The target is the cell division protein SepF from an unclassified member of Candidatus Margulisiibacteriota. The site combines a helical face with neighboring strands and a loop, mixing nonpolar surface with charged side chains. The binder is a nanobody, numbered sequentially along its chain rather than by an antibody scheme. All structures and outcomes here come from computation, and none was measured experimentally.

Target sequence: MMENAKAFFGLDLDITGSKQTTRPVAQISIIEPRSFLEAESIASLLLDRTPVLINLAHIDDHEGNRLLEFLAGSLFAIDGEMVRVSKLIYLTSPSSTAINYVEKSQ

Starting nanobody: DVQLQASGGGSVQAGGSLRLSCVASQNISRMYYLGWYRQVPGSQRERVALIYKSAAKYAGSVEGRFTISRDNAKNSIYLQMNNLKPEDSAVYYCRAGRYNSYWGQGTQVTVSS

Modelled complex:
């Protein structure tokens, strides 16, 4: 079951004589911003359709909240979304359907 | 966590109007992801309208007919649906959250020709 999904997803088929389908390597940028000055570079990654995991551990609360508000506006513009993974960890995606949050049962 | 209670659905003839309401369990004034989505069985949930601060976006199929609004004092978002068409029939879900997507339970809209 899982092997079929993995083999189907993200793998190129090597077919002799036919056009080879090139799938981009999925990548997620992990950013630990230190100030609001990094907001535009993060937004640029989202505009380039790259998901960004944001770790606010090295930025004060005020600057971190300002950054999140800026990114929320950017994500609204491109129909993306932001999900809080933990207190200081946020996953931002350029697509609102790209994030699947799986909750554990107790 | 934010709980959302959607209401206002029902049956209406084509050309009619309905107003959907969604009441949140928490203050929505600082929330970024406020909107309405709809889903017919067998299809993916599609975005109908979003509102961010004072700016609104609409799916092309509903633009000019639907209006999203918010009332921060009542922790509510609304969808005014005018000139309804049979293809507007769906379960409508509200969405709200600051950094997460919380969803209402859905309210059925059925438009007869």
């Amino acid at each position: 079951m899982m092997e079929n999904a993995k083999a189907f997803f993200g793998l190129d088929l090597d077919i002799t004589g036919s056009k080879q389908t090139t799938r981009p390597v999925a990548q997620i940028s992990i950013i630990e911003p230190r100030s609001f000055l990094e907001a535009e570079s993060i937004a640029s990654l989202l505009l380039d359709r790259t998901p960004v995991l944001i770790n606010l551990a090295h930025i004060d609360d005020h600057e971190g909240n300002r950054l999140l508000e800026f990114l929320a506006g950017s994500l609204f513009a491109i129909d993306g979304e932001m999900v809080r993974v933990s207190k200081l960890i946020y996953l931002t995606s350029p697509s609102s359907t790209a994030i699947n949050y799986v909750e554990k049962s107790q | 966590d934010v709980q959302l209670q959607a209401s206002g659905g029902g049956s209406v003839q084509a050309g009619g109007s309905l107003r959907l309401s969604c009441v949140a369990s928490q203050n929505i004034s600082r929330m970024y992801y406020l909107g309405w989505y709809r889903q017919v069985p067998g299809s993916q949930r599609e975005r109908v309208a979003l509102i961010y601060k004072s700016a609104a976006k609409y799916a092309g199929s509903v633009e000019g007919r639907f209006t999203i609004s918010r009332d921060n004092a009542k922790n509510s978002i609304y969808l005014q649906m005018n000139n309804l068409k049979p293809e507007d029939s769906a379960v409508y879900y509200c969405r709200a959250g600051r950094y997460n997507s919380y969803w209402g339970q859905g309210t059925q809209v059925t438009v007869s020709s």

Each design mutates the template, meaning the best nanobody so far, and is compared with it. Mutated residues belong to the binder, and the partners they touch belong to the target.

## Design 1

Tyrosine 99 in CDR3 packs against the target's Leu68, Met82 and Tyr90, and forms a backbone hydrogen bond with Arg84. What happens when it becomes glycine?

Predicted affinity rises, and this becomes the template. Gly99 only grazes the three side chains, but binder Tyr32 gains Leu68, and binder Tyr32 and Tyr52 hydrogen-bond to the Glu69 backbone. Binder Tyr33 loses Met82, and binder Arg47 loses its salt bridge to Asp79. Removing the ring may let the other loops settle against the helix.

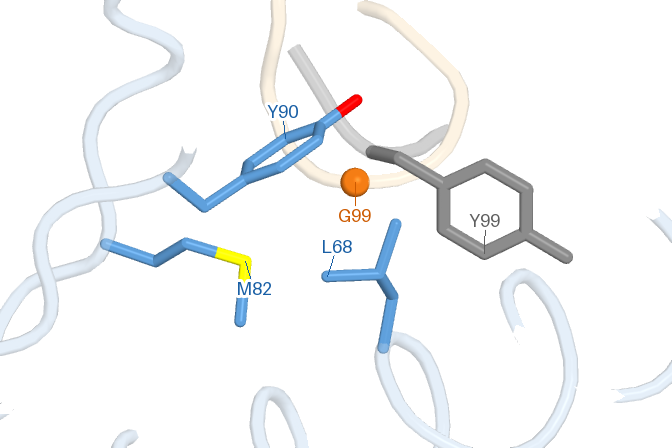
Tyrosine 99 to glycine near Leu68, Met82 and Tyr90, with the old side chain gray, the new residue orange and target residues blue. Throughout, dashed lines are the polar contacts of just the one model drawn; the description keeps to bonds found in a majority of the models.

## Design 2

Tyr32 in CDR1 covers the target's Leu68, Glu69 and Ala72, while Tyr52 in CDR2 covers Ala72, Gly73 and Phe76. How do tyrosine 32 to histidine and tyrosine 52 to threonine fare together?

The modelled interaction gets much weaker, with no reliable placement of the binder. Smaller polar side chains probably cover the helix poorly, though either mutation could be responsible.

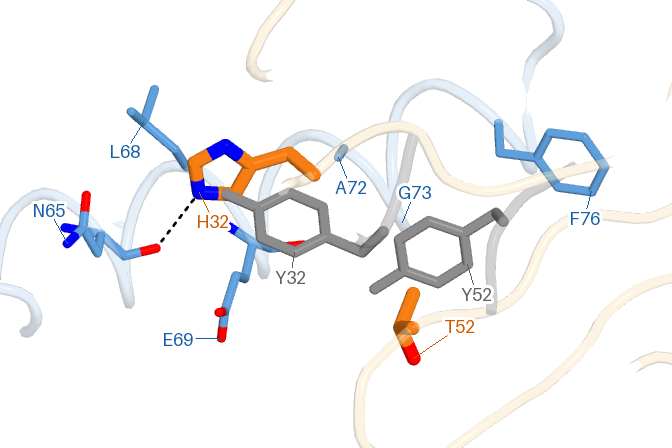
Tyrosine 32 to histidine and tyrosine 52 to threonine near Leu68, Glu69, Ala72 and Phe76.

## Design 3

Besides covering the helix, Tyr52 hydrogen-bonds to the target's Glu69 backbone. What does tyrosine 52 to tryptophan do?

It underperforms in silico, and the binding geometry becomes uncertain. The flat patch at Ala72 and Gly73 may suit a single ring better than a broad double one.

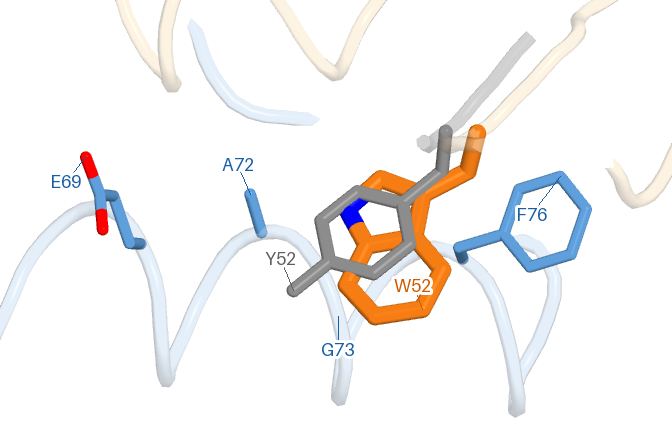
Tyrosine 52 to tryptophan beside Glu69, Ala72, Gly73 and Phe76.

## Design 4

Lys53 in CDR2 forms a salt bridge with the target's Glu69. Arg95 in CDR3 forms one with Glu81 and hydrogen-bonds to target Tyr101 and the Met82 backbone. What follows from lysine 53 to tyrosine plus arginine 95 to asparagine?

Predicted affinity falls sharply, and no dependable complex emerges. Losing two positive charges that face acidic residues is a likely cause, but their shares are unknown.

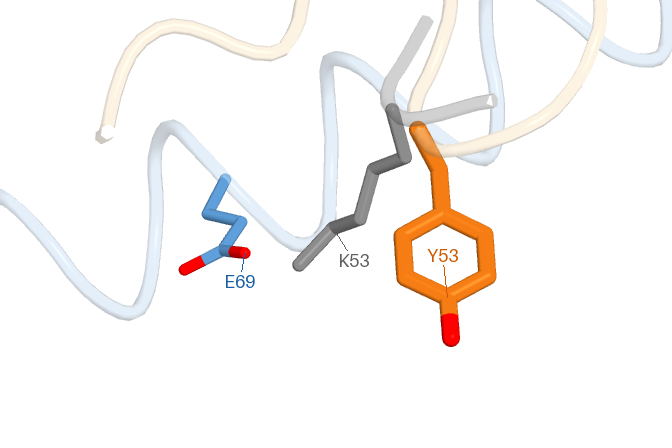
Lysine 53 to tyrosine near Glu69, overlaid on the template's pose.

## Design 5

Tyr32 lies on the target's helix, and Arg95 pairs with its Glu81. How does the binder respond to tyrosine 32 to methionine with arginine 95 to proline?

The pair is computed to be unfavorable and leaves the pose in doubt. Methionine lacks a flat ring, while proline removes a charge and constrains the backbone, so either could contribute.

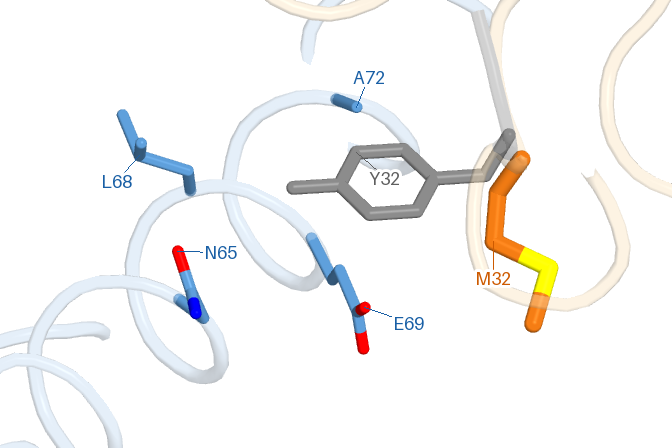
Tyrosine 32 to methionine near Asn65, Leu68, Glu69 and Ala72.

## Design 6

Tyr52 spans the target's Ala72, Gly73 and Phe76, whereas Ser101 in CDR3 only brushes Arg84. What comes of tyrosine 52 to threonine with serine 101 to alanine?

The design underperforms badly in silico and cannot be placed with confidence. Threonine 52 is shared with design 2, making it the likelier cause, although it is never tested alone.

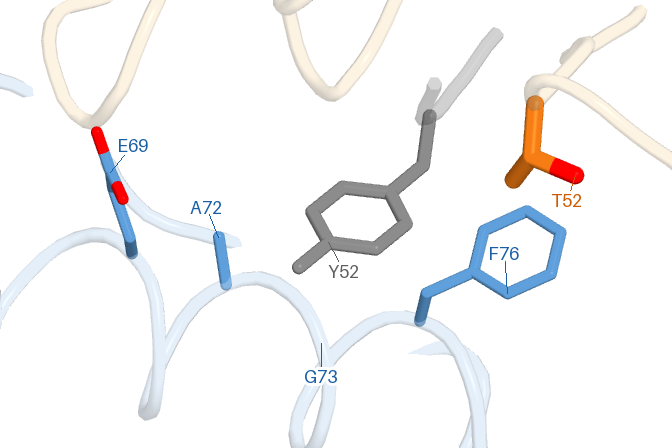
Tyrosine 52 to threonine beside Glu69, Ala72, Gly73 and Phe76.

## Design 7

The ring of Tyr52 rests on the helix near the target's Glu69. What is the effect of tyrosine 52 to aspartate?

This is expected to reduce affinity greatly, and it yields no trustworthy pose. Aspartate probably leaves the nonpolar patch uncovered while bringing negative charge toward Glu69.

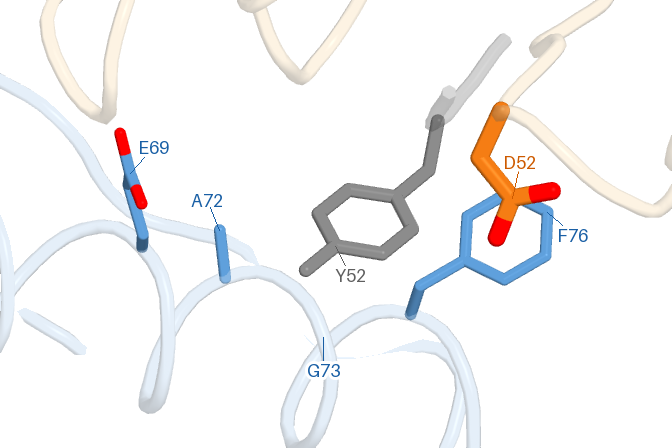
Tyrosine 52 to aspartate beside Glu69, Ala72, Gly73 and Phe76.

## Design 8

Lys57 in CDR2 packs against the target's Phe76, hydrogen-bonds to the backbones of Phe76 and Ala77, and forms a salt bridge with Asp79. How does lysine 57 to tyrosine fare?

The modelled interaction gets far weaker, and the binder's position is unresolved. Exposed carbonyls at a helix end and a nearby aspartate favor a positive group, which tyrosine cannot supply.

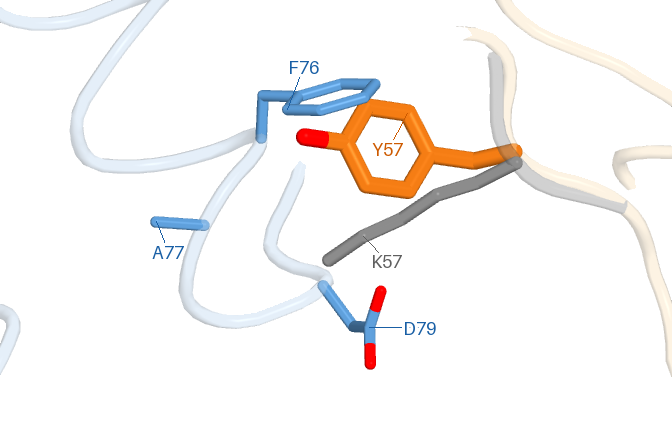
Lysine 57 to tyrosine near Phe76, Ala77 and Asp79, overlaid on the template's pose.

## Design 9

Ala55 in CDR2 touches the target's Phe76, and Gly99 skims Leu68, Met82 and Tyr90. What happens with alanine 55 to serine and glycine 99 to tyrosine?

Predicted affinity falls, without a convincing pose. Restoring Tyr99 undoes the gain of design 1, which may be explanation enough, and serine's own effect is unknown.

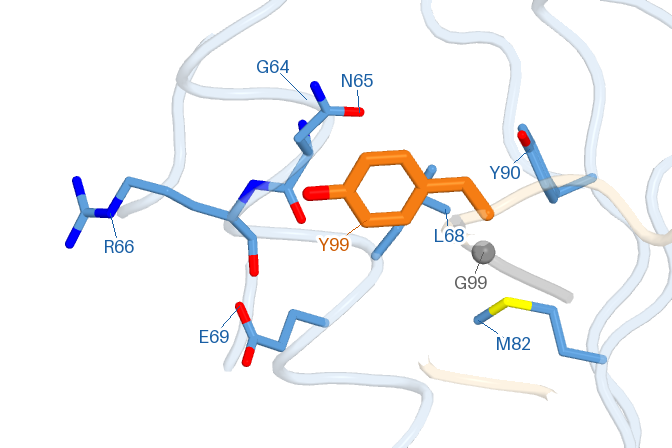
Glycine 99 to tyrosine near Leu68, Met82 and Tyr90, overlaid on the template's pose.

## Design 10

Tyr52 and Ala55 both lean on the target's Phe76. What do tyrosine 52 to isoleucine and alanine 55 to isoleucine do together?

They are computed to be highly unfavorable, and the docking becomes unreliable. A branched chain may not replace a flat ring at 52, and added bulk at 55 could crowd Phe76.

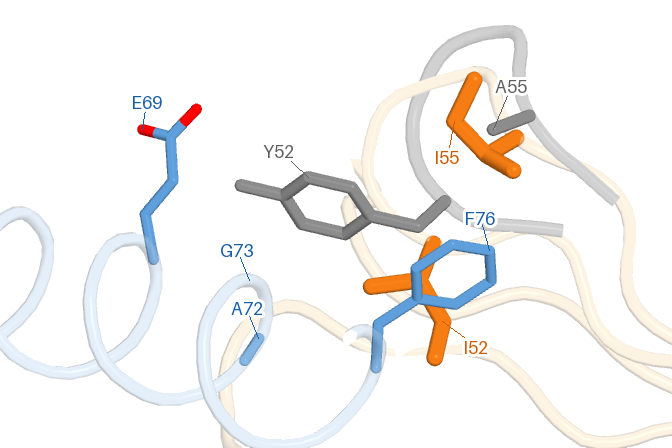
Tyrosine 52 to isoleucine and alanine 55 to isoleucine near Ala72, Gly73 and Phe76, overlaid on the template's pose.

## Design 11

Tyr52 covers the target's helix, while Asn100 in CDR3 has marginal contact with Met82 and Arg84. How do tyrosine 52 to methionine and asparagine 100 to arginine compare with the template?

Predicted affinity falls steeply, and no clear binding mode is found. Flexible methionine may cover the helix less well, or the new arginine may repel target Arg84.

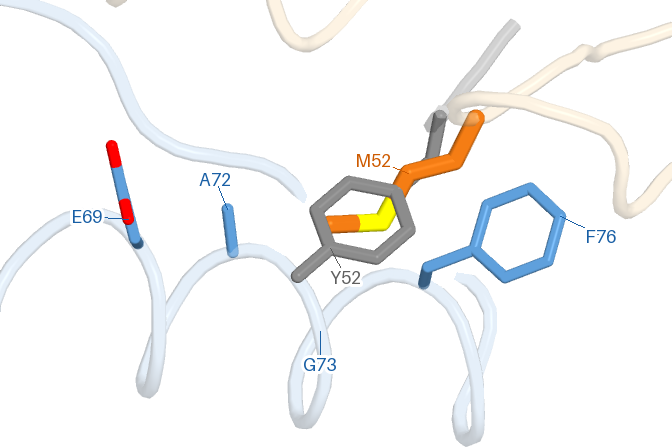
Tyrosine 52 to methionine beside Glu69, Ala72, Gly73 and Phe76.

## Design 12

Tyr33 in CDR1 rests on the target's Ala72, and Gly99 sits lightly by Leu68, Met82 and Tyr90. What results from tyrosine 33 to arginine with glycine 99 to methionine?

The combination underperforms in silico, and its placement is doubtful. It may suffer from putting charge on a nonpolar patch, returning bulk to position 99, or both.

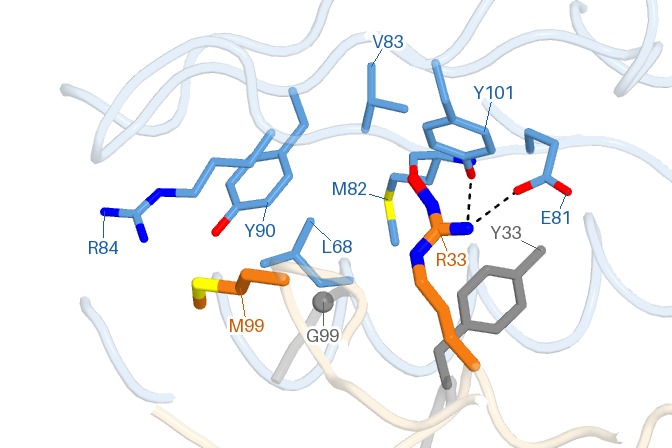
Tyrosine 33 to arginine and glycine 99 to methionine near Leu68, Glu81, Met82 and Tyr90.

## Design 13

Lys57 and Arg95 pair with the target's Asp79 and Glu81, respectively. What about lysine 57 to alanine with arginine 95 to tyrosine?

The pair is expected to reduce affinity substantially, and no credible complex forms in the model. Neither replacement can make a salt bridge. The result fits design 8 but does not isolate the role of Arg95.

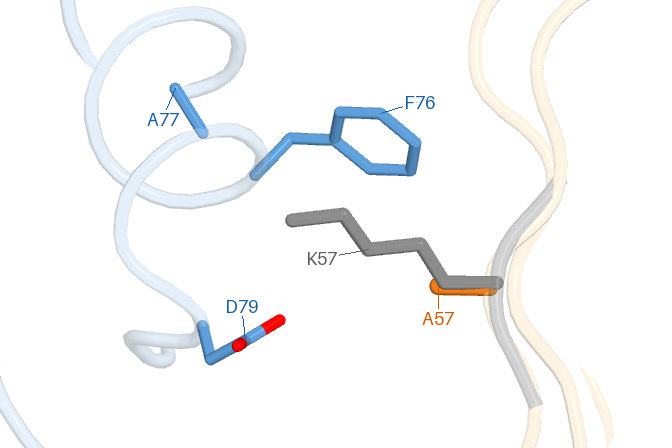
Lysine 57 to alanine near Phe76, Ala77 and Asp79, overlaid on the template's pose.

## Design 14

Tyr33 contacts the target's Ala72, and Tyr102 in CDR3 packs and hydrogen-bonds with Arg84. What do tyrosine 33 to phenylalanine and tyrosine 102 to tryptophan bring?

Predicted affinity is about unchanged, so the template stays. Phe33 keeps Ala72 and adds Met82, but Trp102 scarcely reaches Arg84, and binder Tyr32 and Arg95 each lose a hydrogen bond to the target backbone. Gains and losses may cancel.

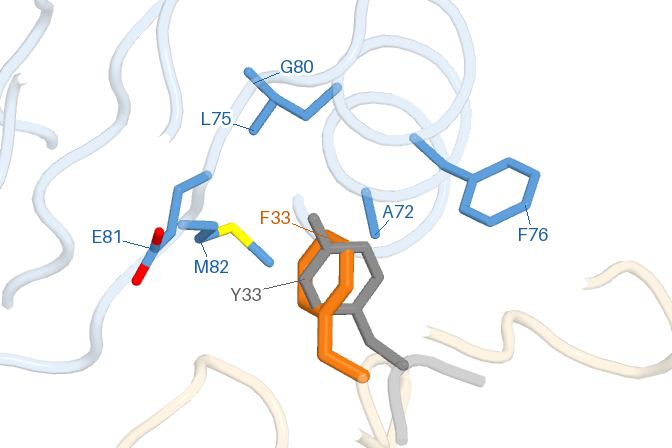
Tyrosine 33 to phenylalanine near Ala72, Leu75, Phe76 and Met82.

## Design 15

Tyr32 packs against the target's Leu68, Glu69 and Ala72 and hydrogen-bonds to the Glu69 backbone. Gly97 in CDR3 has no consistent partner. How do tyrosine 32 to phenylalanine and glycine 97 to serine fare?

The modelled interaction gets much stronger, and both mutations enter the template. The pose shifts, and Phe32 gives up the hydrogen bond but adds Met82. Binder Tyr33 gains Phe76 and a hydrogen bond to the Ala72 backbone, and binder Arg47 regains Asp79. Binder framework residues 37, 44 and 45 lose contacts.

A ring without a hydroxyl may nestle better between Leu68 and Met82. Ser97 still has no steady partner but could shape the loop, so neither mutation earns sole credit.

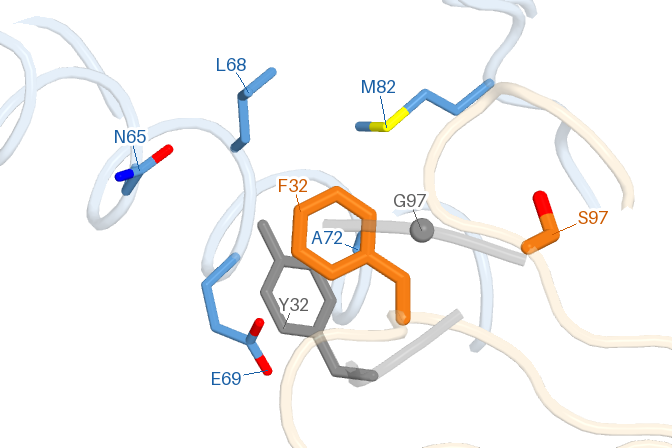
Tyrosine 32 to phenylalanine and glycine 97 to serine, with target Leu68, Glu69, Ala72 and Met82.

## Design 16

Tyr52 now hydrogen-bonds to the target's Glu69 and Gly73 while covering Ala72, Gly73 and Phe76. Ser54 in CDR2 makes no lasting contact. What follows from tyrosine 52 to phenylalanine with serine 54 to aspartate?

Predicted affinity rises, and both are carried forward. Phe52 keeps the packing without the hydrogen bonds, suggesting that the ring matters more than the hydroxyl. Binder Lys57 regains a hydrogen bond to the Ala77 backbone. Asp54 finds no steady partner, so the contacts do not fully explain the gain or assign it to one mutation.

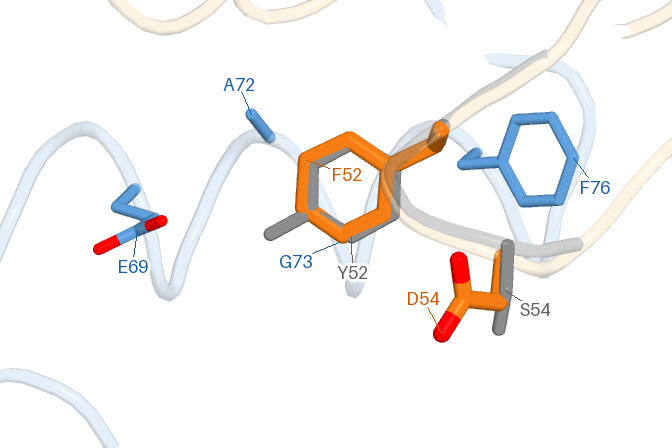
Tyrosine 52 to phenylalanine and serine 54 to aspartate, with target Glu69, Ala72, Gly73 and Phe76.

## Design 17

Phe52 covers the target's Ala72, Gly73 and Phe76, and Lys57 engages Phe76, Ala77 and Asp79. What happens with phenylalanine 52 to tryptophan and lysine 57 to tyrosine?

The design underperforms by a wide margin in silico, with no settled pose. Each replacement was unfavorable alone on an earlier template, so excess bulk and lost charge probably both contribute.

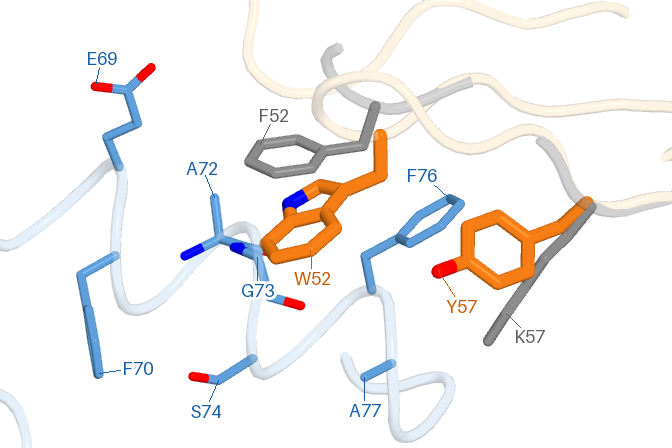
Phenylalanine 52 to tryptophan and lysine 57 to tyrosine near Gly73, Phe76 and Ala77, overlaid on the template's pose.

## Design 18

Ile51 in CDR2 makes only glancing contact with the target's Phe76. What does isoleucine 51 to leucine do?

It is computed to be roughly neutral and is not kept. Leu51 touches Phe76 just as lightly, as might be expected of a conservative swap at the periphery.

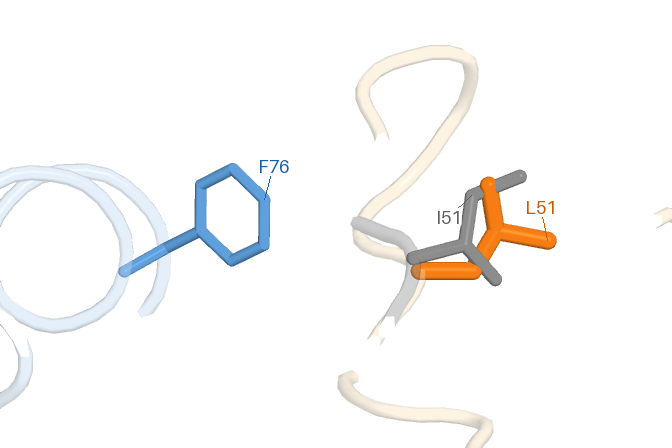
Isoleucine 51 to leucine near Phe76.

## Design 19

Tyr33 packs against the target's Ala72 and Phe76 and hydrogen-bonds to the Ala72 backbone, while Ala56 in CDR2 grazes Phe76. How do tyrosine 33 to tryptophan and alanine 56 to valine fare?

The modelled interaction gets weaker. Trp33 keeps its Ala72 contacts but trades Phe76 for Leu75 and Met82, and Val56 remains peripheral. Losing Phe76 may outweigh the new packing, though valine could also contribute.

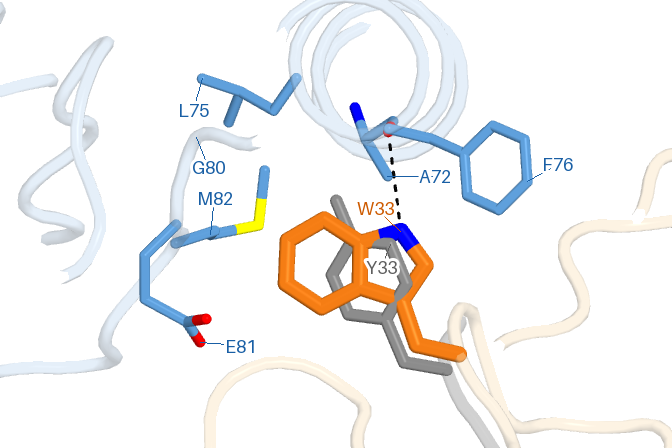
Tyrosine 33 to tryptophan near Ala72, Leu75, Phe76 and Met82.

## What the target wants

Design 16 is the best overall, with a confidently modelled interface and far higher predicted affinity than the start. It carries Phe32, Phe52, Asp54, Ser97 and Gly99.

Final nanobody: DVQLQASGGGSVQAGGSLRLSCVASQNISRMFYLGWYRQVPGSQRERVALIFKDAAKYAGSVEGRFTISRDNAKNSIYLQMNNLKPEDSAVYYCRASRGNSYWGQGTQVTVSS

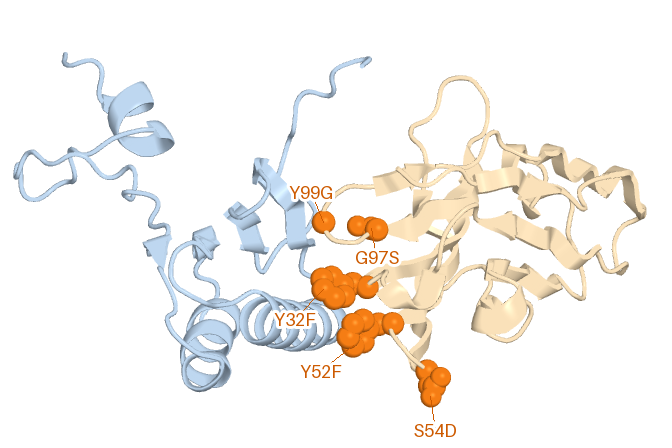
The final complex, with the target pale blue, the binder pale orange and the side chains that differ from the start as orange spheres.

The predictions favor single aromatic rings at binder positions 32, 33 and 52, covering the target's Leu68, Ala72, Gly73, Phe76 and Met82. The best design has phenylalanine at 32 and 52, with binder Leu50 and Ala55 also packing against Phe76. Glycine is favored at 99, where it needs no side chain to form a backbone hydrogen bond with target Arg84.

Around this nonpolar center, the predictions favor positive charges. Binder Lys57 has the clearest support and shares target Asp79 with binder Arg47. Binder Lys53 pairs with target Glu69, and binder Arg98 hydrogen-bonds to target Asn65. Binder Lys53 and Arg95 appear worth keeping, although they were changed only in combination with other mutations.

The predictions argue against tryptophan or nonaromatic residues at 52, bulky side chains at 99, and removing the positive charge at 57.